Client: What surface does my minibinder cover on this DUF2808 domain-containing protein from Nostocales?

The target is: MKNISRLSKAVLALSFGLCLLPISKTYAANTDVTVPLSARTTYNQTNVSTATYYFTVAVPASATKPLQQVTLTQIQGGENIEFDAQQSSAFVGTSDRAGENLPVAIASNPNQDNTVTIQFAQPLPPGQTVTIALKPYRNPAYEGFYLFNVKAAPVDQSTEGQSLGVAGLQFYQNDF

The 67-residue starting binder is: NKQYRYYYGKMKDMLRYMQRRLRRLQRMYKDPKTSRKTKRKIRKKMREVIRNIRIQRRNMRELKRKM

Here is the predicted structure of the unmutated complex.
Amino acid sequence: MKNISRLSKAVLALSFGLCLLPISKTYAANTDVTVPLSARTTYNQTNVSTATYYFTVAVPASATKPLQQVTLTQIQGGENIEFDAQQSSAFVGTSDRAGENLPVAIASNPNQDNTVTIQFAQPLPPGQTVTIALKPYRNPAYEGFYLFNVKAAPVDQSTEGQSLGVAGLQFYQNDF
Amino acid sequence: NKQYRYYYGKMKDMLRYMQRRLRRLQRMYKDPKTSRKTKRKIRKKMREVIRNIRIQRRNMRELKRKM
Repeated sequence: MKNISRLSKAVLALSFGLCLLPISKTYAANTDVTVPLSARTTYNQTNVSTATYYFTVAVPASATKPLQQVTLTQIQGGENIEFDAQQSSAFVGTSDRAGENLPVAIASNPNQDNTVTIQFAQPLPPGQTVTIALKPYRNPAYEGFYLFNVKAAPVDQSTEGQSLGVAGLQFYQNDF
Repeated sequence: NKQYRYYYGKMKDMLRYMQRRLRRLQRMYKDPKTSRKTKRKIRKKMREVIRNIRIQRRNMRELKRKM
């Protein structure tokens, strides 16, 4: 089977063929189906230390209150991925069509379930699409599929989140 | 629902990749030209791939229960 989307139009141009290792491709988020969230990585080889994971969240236009907090919890994978919060960021739009940077505070709770919390300085109105760019210290060492549960909370329910579903990334080892 | 089904399909594709990789390693192991030193390395890699396949199948079963 052939994985399509070798082309990402905008910011991921650095990951086309020029930045990829011999057997790997940037695994584009294949989300032509309408889902409220997606994930993709700039490098899908194990142990790479220069990857960025783009988690794109779409606020439904029917939402009655703006989102202000997003929480990612890793629920599957061969090891826990740790993120460099200070190098991580967020922006309006998608990785293909990136807009303005969004001020965020990003924190992890090492005592709680491999969870990363992204606090937006401004609430996100209904219909807003945002991308959270998380930088791992390194890609995991074990190949396999890595799933994240994604919760979002409105401004007046900041202590409670509702699930937006799951997003996944794949990582591959080379042979010898 | 749609998200779980989507990722279940992706996980299935990755399982097939792992199985092809295992078959490739098995062919290399059986090759008469492969040295004893290289056969030891191949056996170690095959054990890693078998473990990863087992984990992938478990994760796929867990995801399927949520569909």

Consultant: Its two helices lie across strands carrying the target's Q76, F145, L147 and G165 to Q170, and reach loops around Y142 to G144 and Y172 to F176. All structures and outcomes here are computed predictions about the interface, not measurements.

Client: In helix 1, binder K10 rests against target Y27 and F145, while I55 in helix 2 has no lasting contact. What's the predicted outcome of K10->R/I55->V?

Consultant: An improvement, so this mutant becomes the incumbent, the design that further mutations build on. R10 keeps F145, leaves Y27 and hydrogen-bonds to target Q170, while V55 finds no steady partner. Arginine's broad, donor-rich tip may explain the gain, though the mutations aren't separated.

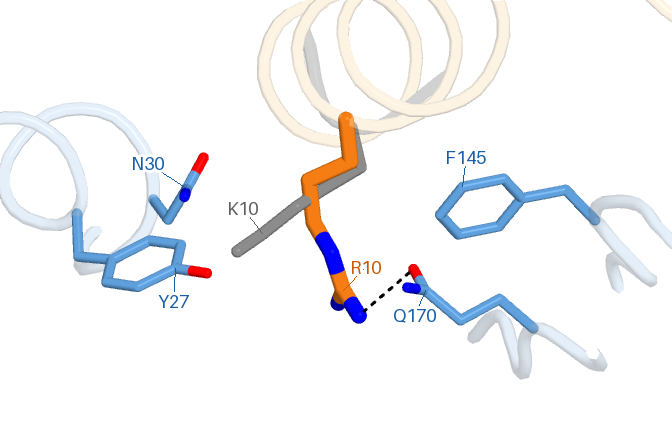
K10->R near target Y27, F145 and Q170, with the old side chain gray, the new one orange and target residues blue. Each close-up shows one of several predicted models, with close polar atoms joined by dashes; the discussion ignores those that don't recur across predictions.

Client: Binder M14 lies against target E143, G144, F145 and Y172. Is M14->H expected to bind worse?

Consultant: No, better, and it carries forward. H14 hydrogen-bonds to target E143 and Q170 and nestles against G144, Q170 and Y172. A compact ring that can donate and accept hydrogen bonds probably suits this polar spot better than methionine.

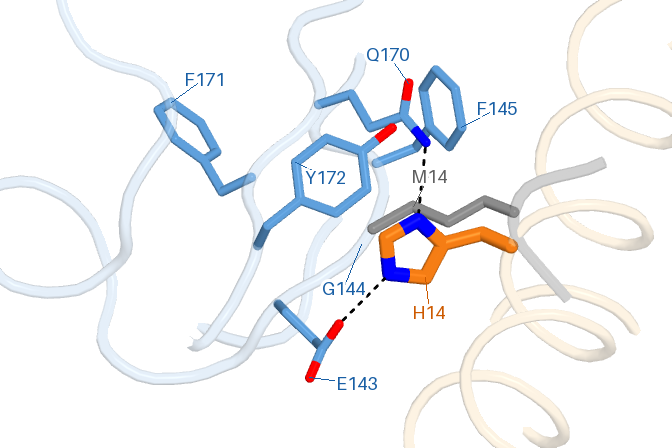
M14->H among target E143, G144, F145, Q170 and Y172.

Client: H14 holds those bonds, and binder N59 only skims target Q76 to G78. Is H14->W/N59->T predicted to beat the incumbent?

Consultant: No, it's a far poorer binder in the model. W14 touches target E143, G144 and F145 without histidine's hydrogen bonds, and binder Y17 loses target Y172. T59 meets target Q76. Tryptophan may be too bulky here, but T59 could share the blame.

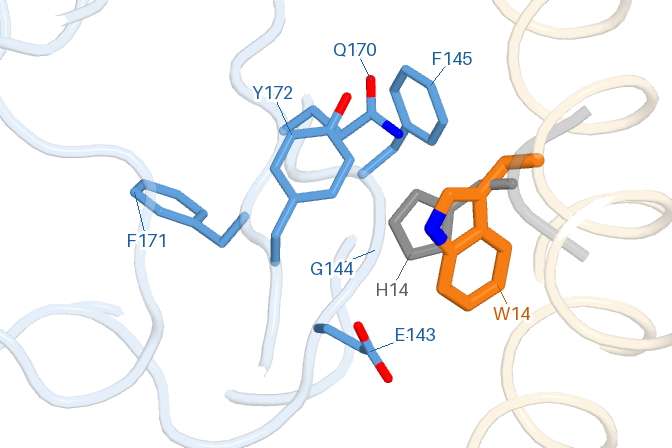
H14->W beside target E143, G144, F145, Q170 and Y172.

Client: Binder R10 engages target F145 and Q170, and L63 in helix 2 sits on target L147. Would you estimate that R10->K/L63->A strengthens, weakens or preserves binding?

Consultant: Weakens, by this estimate. K10 keeps F145 but lacks the bond to Q170, and A63 leaves L147, merely grazing target Q76. Either the polar or the hydrophobic loss could be responsible.

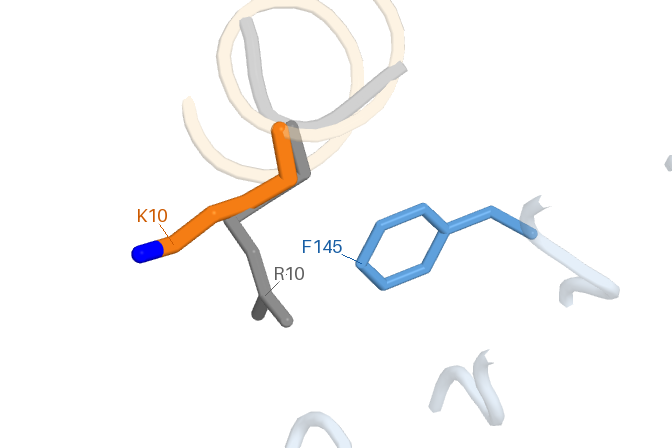
R10->K beside target F145, with the old binder laid onto the new pose.

Client: On helix 1, Y17 contacts target Y172 and M18 contacts target E143. Is predicted binding gained or reduced with Y17->T/M18->L?

Consultant: Greatly reduced. T17 has no stable contact, L18 hardly reaches E143, and binder H14 no longer presses against target Q170. Threonine is probably too short to replace an aromatic ring against Y172, although L18 may contribute.

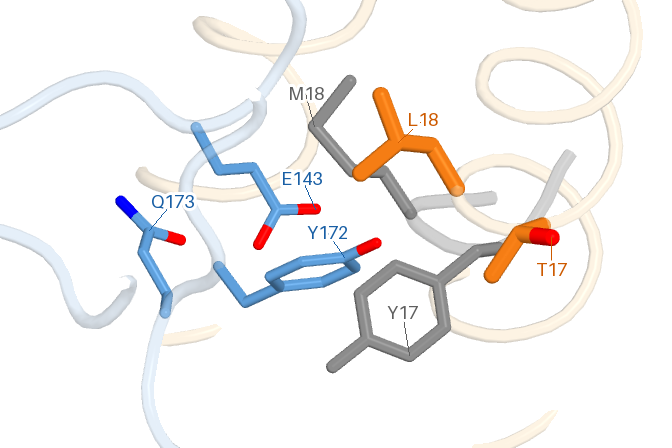
Y17->T/M18->L near target E143, Y172 and Q173.

Client: K66, near the end of helix 2, just brushes target I75. What outcome is computed for K66->P?

Consultant: A reduction in binding. P66 makes no persistent contact, but there is little to lose, so contacts hardly explain it. Proline lacks a backbone amide hydrogen and may disturb the helix end.

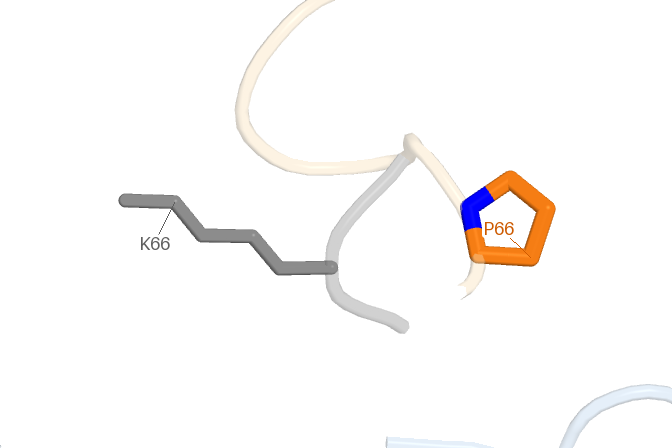
K66->P, with the old binder laid onto the new pose and no target residue close enough to draw.

Client: Binder Y4 leans on target I75, and binder R21 forms salt bridges with target E143 and D175. Is Y4->Q/R21->L expected to bind worse?

Consultant: Yes, far worse. The mutant can't be placed reliably on the target, so its contacts are unknown. Removing an aromatic ring and a charge from distant parts of helix 1 may loosen it, but neither mutation can be singled out.

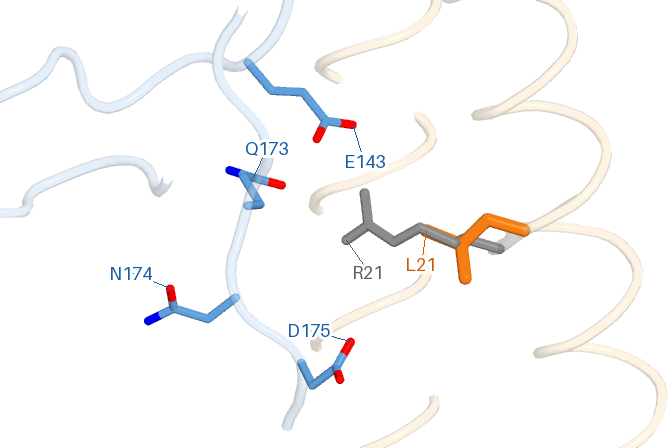
R21->L near target E143, Q173, N174 and D175.

Client: The incumbent still has those salt bridges, and its E48 in helix 2 scarcely meets target Q173. Is R21->T/E48->L a better binder in the predictions?

Consultant: No, a poorer one. T21 has no steady partner, L48 settles against Q173, and binder N52 loses its hydrogen bond to the target's E143 backbone. The cost could come from these lost polar contacts or from the new side chains themselves.

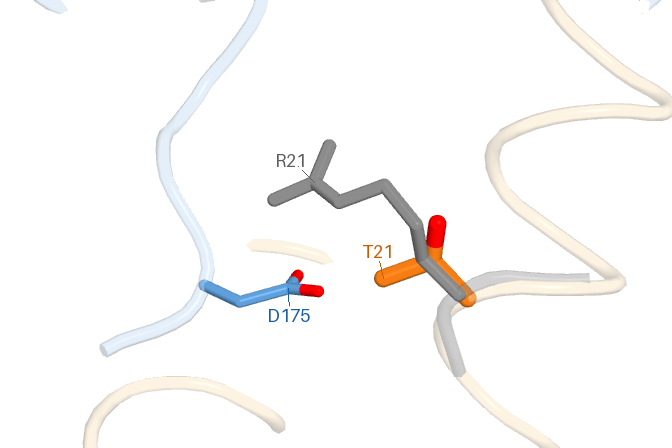
R21->T near target D175, with the old binder laid onto the new pose.

Client: Early in helix 1, Q3 touches target G165 and V166, and Y7 spans target F145, L147 and V166 to G168. They hydrogen-bond to the backbone of V166 and G168, respectively. What's your estimate for Q3->I/Y7->Q: stronger, weaker or preserved binding?

Consultant: Much weaker, by this estimate. I3 touches V166 but cannot offer a side-chain hydrogen bond. Q7 keeps L147 and bonds to the V166 backbone, yet gives up F145 and G168, and binder R10 loses its bond to target Q170. A flat ring likely covers these glycine-containing strands better, though I3 may matter too.

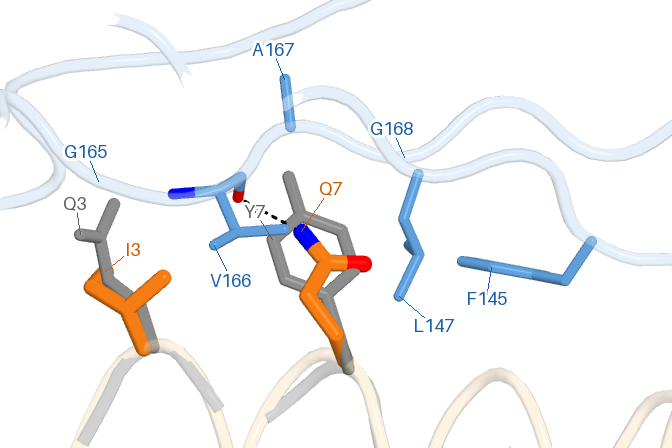
Q3->I/Y7->Q against target F145, L147 and G165 to G168, with the old binder laid onto the new pose.

Client: K41 in helix 2 lies against target F176. Is modelled binding gained or reduced with K41->R?

Consultant: Neither; it's about unchanged, so the incumbent keeps K41. R41 also contacts F176, and presumably either long side chain can lie along that ring.

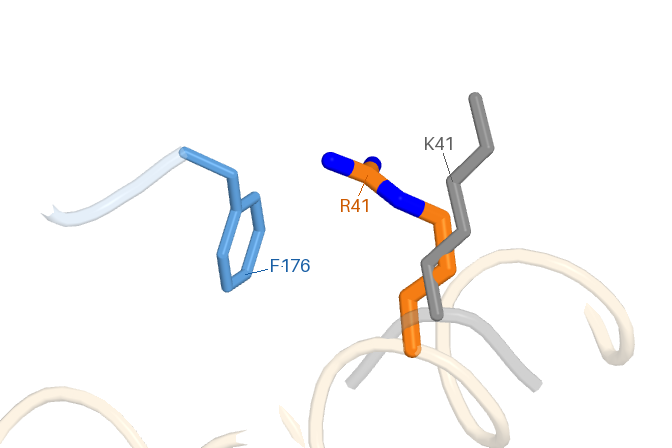
K41->R beside target F176.

Client: Binder H14 bonds to target E143 and Q170, and R51 in helix 2 rests on target Y142. What's the predicted outcome of H14->V/R51->F?

Consultant: A large reduction, with no trustworthy placement from which to read contacts. Valine can't supply histidine's hydrogen bonds, which the tryptophan mutant also loses. That suggests a shared cause, but F51 may hurt as well.

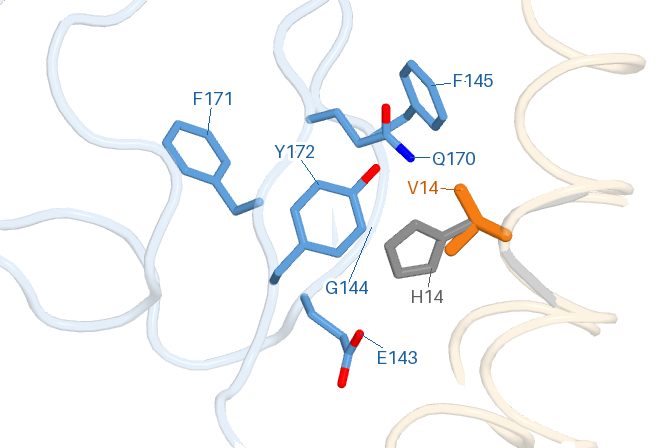
H14->V near target E143, Q170 and Y172, with the mutant laid onto the earlier design's pose.

Client: Binder L63 sits on target L147. Is L63->A alone expected to bind worse?

Consultant: Yes, worse. A63 only grazes target Q76, and although binder M11 now reaches L147, that apparently doesn't replace leucine's hydrophobic bulk. This loss might also account for R10->K/L63->A, leaving arginine's own contribution uncertain.

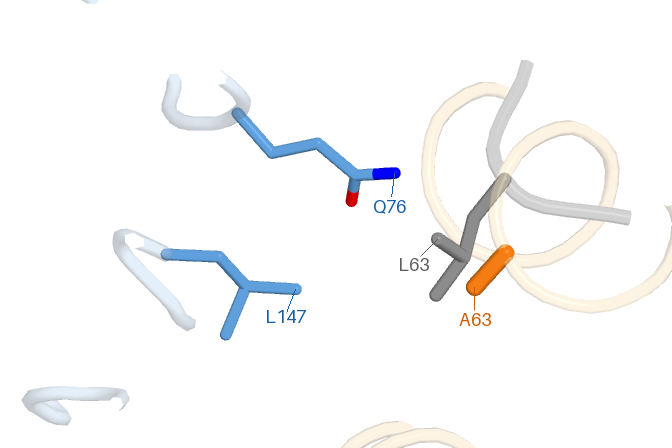
L63->A near target Q76 and L147.

Client: In helix 2, Q56 lightly touches target E143 to F145, and N59 skims target Q76 to G78. Is Q56->H/N59->V predicted to outdo the incumbent?

Consultant: Yes, it's the better binder in the model and becomes the incumbent. H56 stays as marginal as glutamine, while V59 fits against target G77. Binder V55 gains target G78, M11 gains target L147, and R21 bonds to the target's N174 backbone. A small hydrophobic side chain may sit more snugly on the glycine loop, though H56 could share the credit.

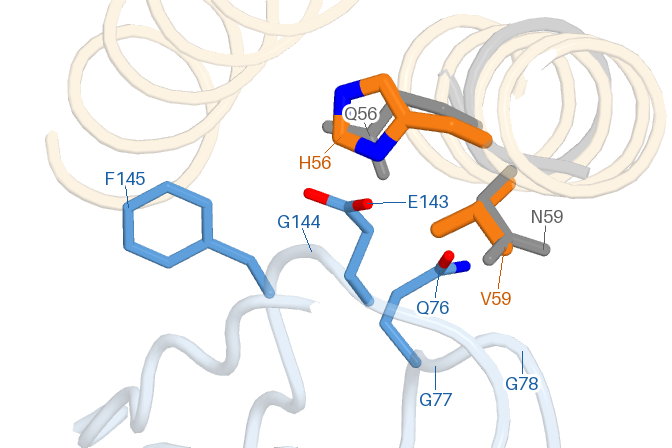
Q56->H/N59->V near target Q76 to G78 and E143 to F145, with the old binder laid onto the new pose.

Client: Binder R21 now has that backbone bond plus its salt bridges, and M28 in helix 1 contacts target F176. Is computed binding gained or reduced with R21->Q/M28->L?

Consultant: Neither; it's essentially level, and the incumbent stays. Q21 holds no lasting contact and L28 hardly reaches F176, so the contacts don't explain the tie. The salt bridges seem dispensable here. The earlier losses involving position 21 may reflect the accompanying mutations, the particular replacements or the different incumbent.

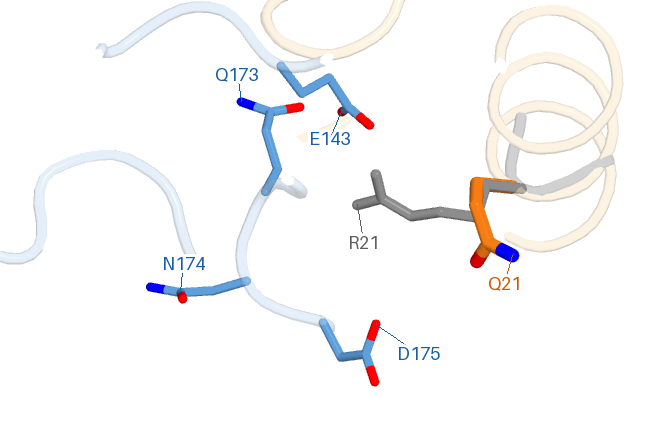
R21->Q near target E143, Q173, N174 and D175.

Client: Binder Y17 still meets target Y172, and M18 meets target E143. Would you estimate that Y17->R/M18->N strengthens, weakens or preserves binding?

Consultant: Weakens it sharply, by this estimate, and no dependable bound arrangement emerges. As with Y17->T/M18->L, losing the aromatic ring, methionine's flexible reach or both is a plausible cause.

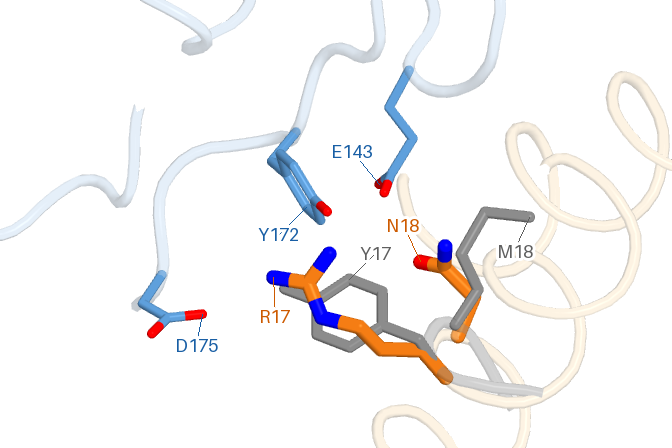
Y17->R/M18->N near target E143, Y172 and D175, with the mutant laid onto the earlier design's pose.

Client: Which design comes out best overall?

Consultant: The one carrying K10->R/M14->H/I55->V/Q56->H/N59->V. It is predicted to bind far better than the start, with a confidently modelled interface.

Its sequence is: NKQYRYYYGRMKDHLRYMQRRLRRLQRMYKDPKTSRKTKRKIRKKMREVIRNIRVHRRVMRELKRKM

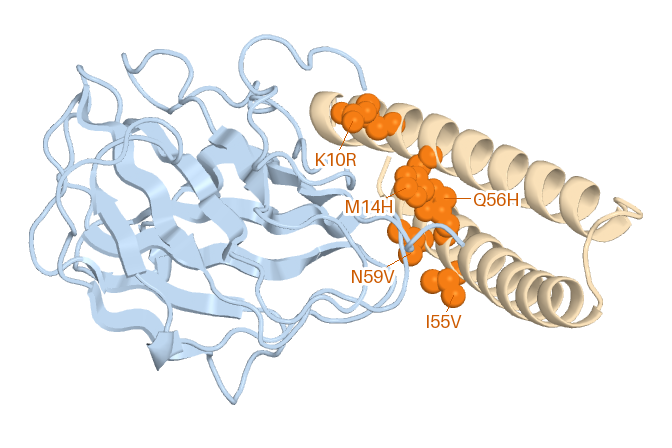
The whole final complex, with the target pale blue, the binder pale orange and side chains that differ from the start as orange spheres.

Client: So what does this target want from a binder?

Consultant: The predictions most clearly favor histidine at binder position 14, bonding to target E143 and Q170, and a sizeable hydrophobic side chain at 63, against target L147. Single mutations support both.

Paired mutations give less certain guidance. On helix 1, they favor aromatic Y7 across target F145 and L147, aromatic Y17 against target Y172 with flexible M18 beside it, and polar Q3 bonding to the target backbone. Y4 against target I75 and R10 reaching target Q170 may help too. On helix 2, they favor small hydrophobic V55 and V59 against target G78 and G77, accompanied by H56.

Binder position 41 accepts lysine or arginine, and R21->Q/M28->L is tolerated. The predictions disfavor proline at 66, alanine at 63, and mutants that give up H14's hydrogen bonds or the helix 1 tyrosines at 4, 7 and 17.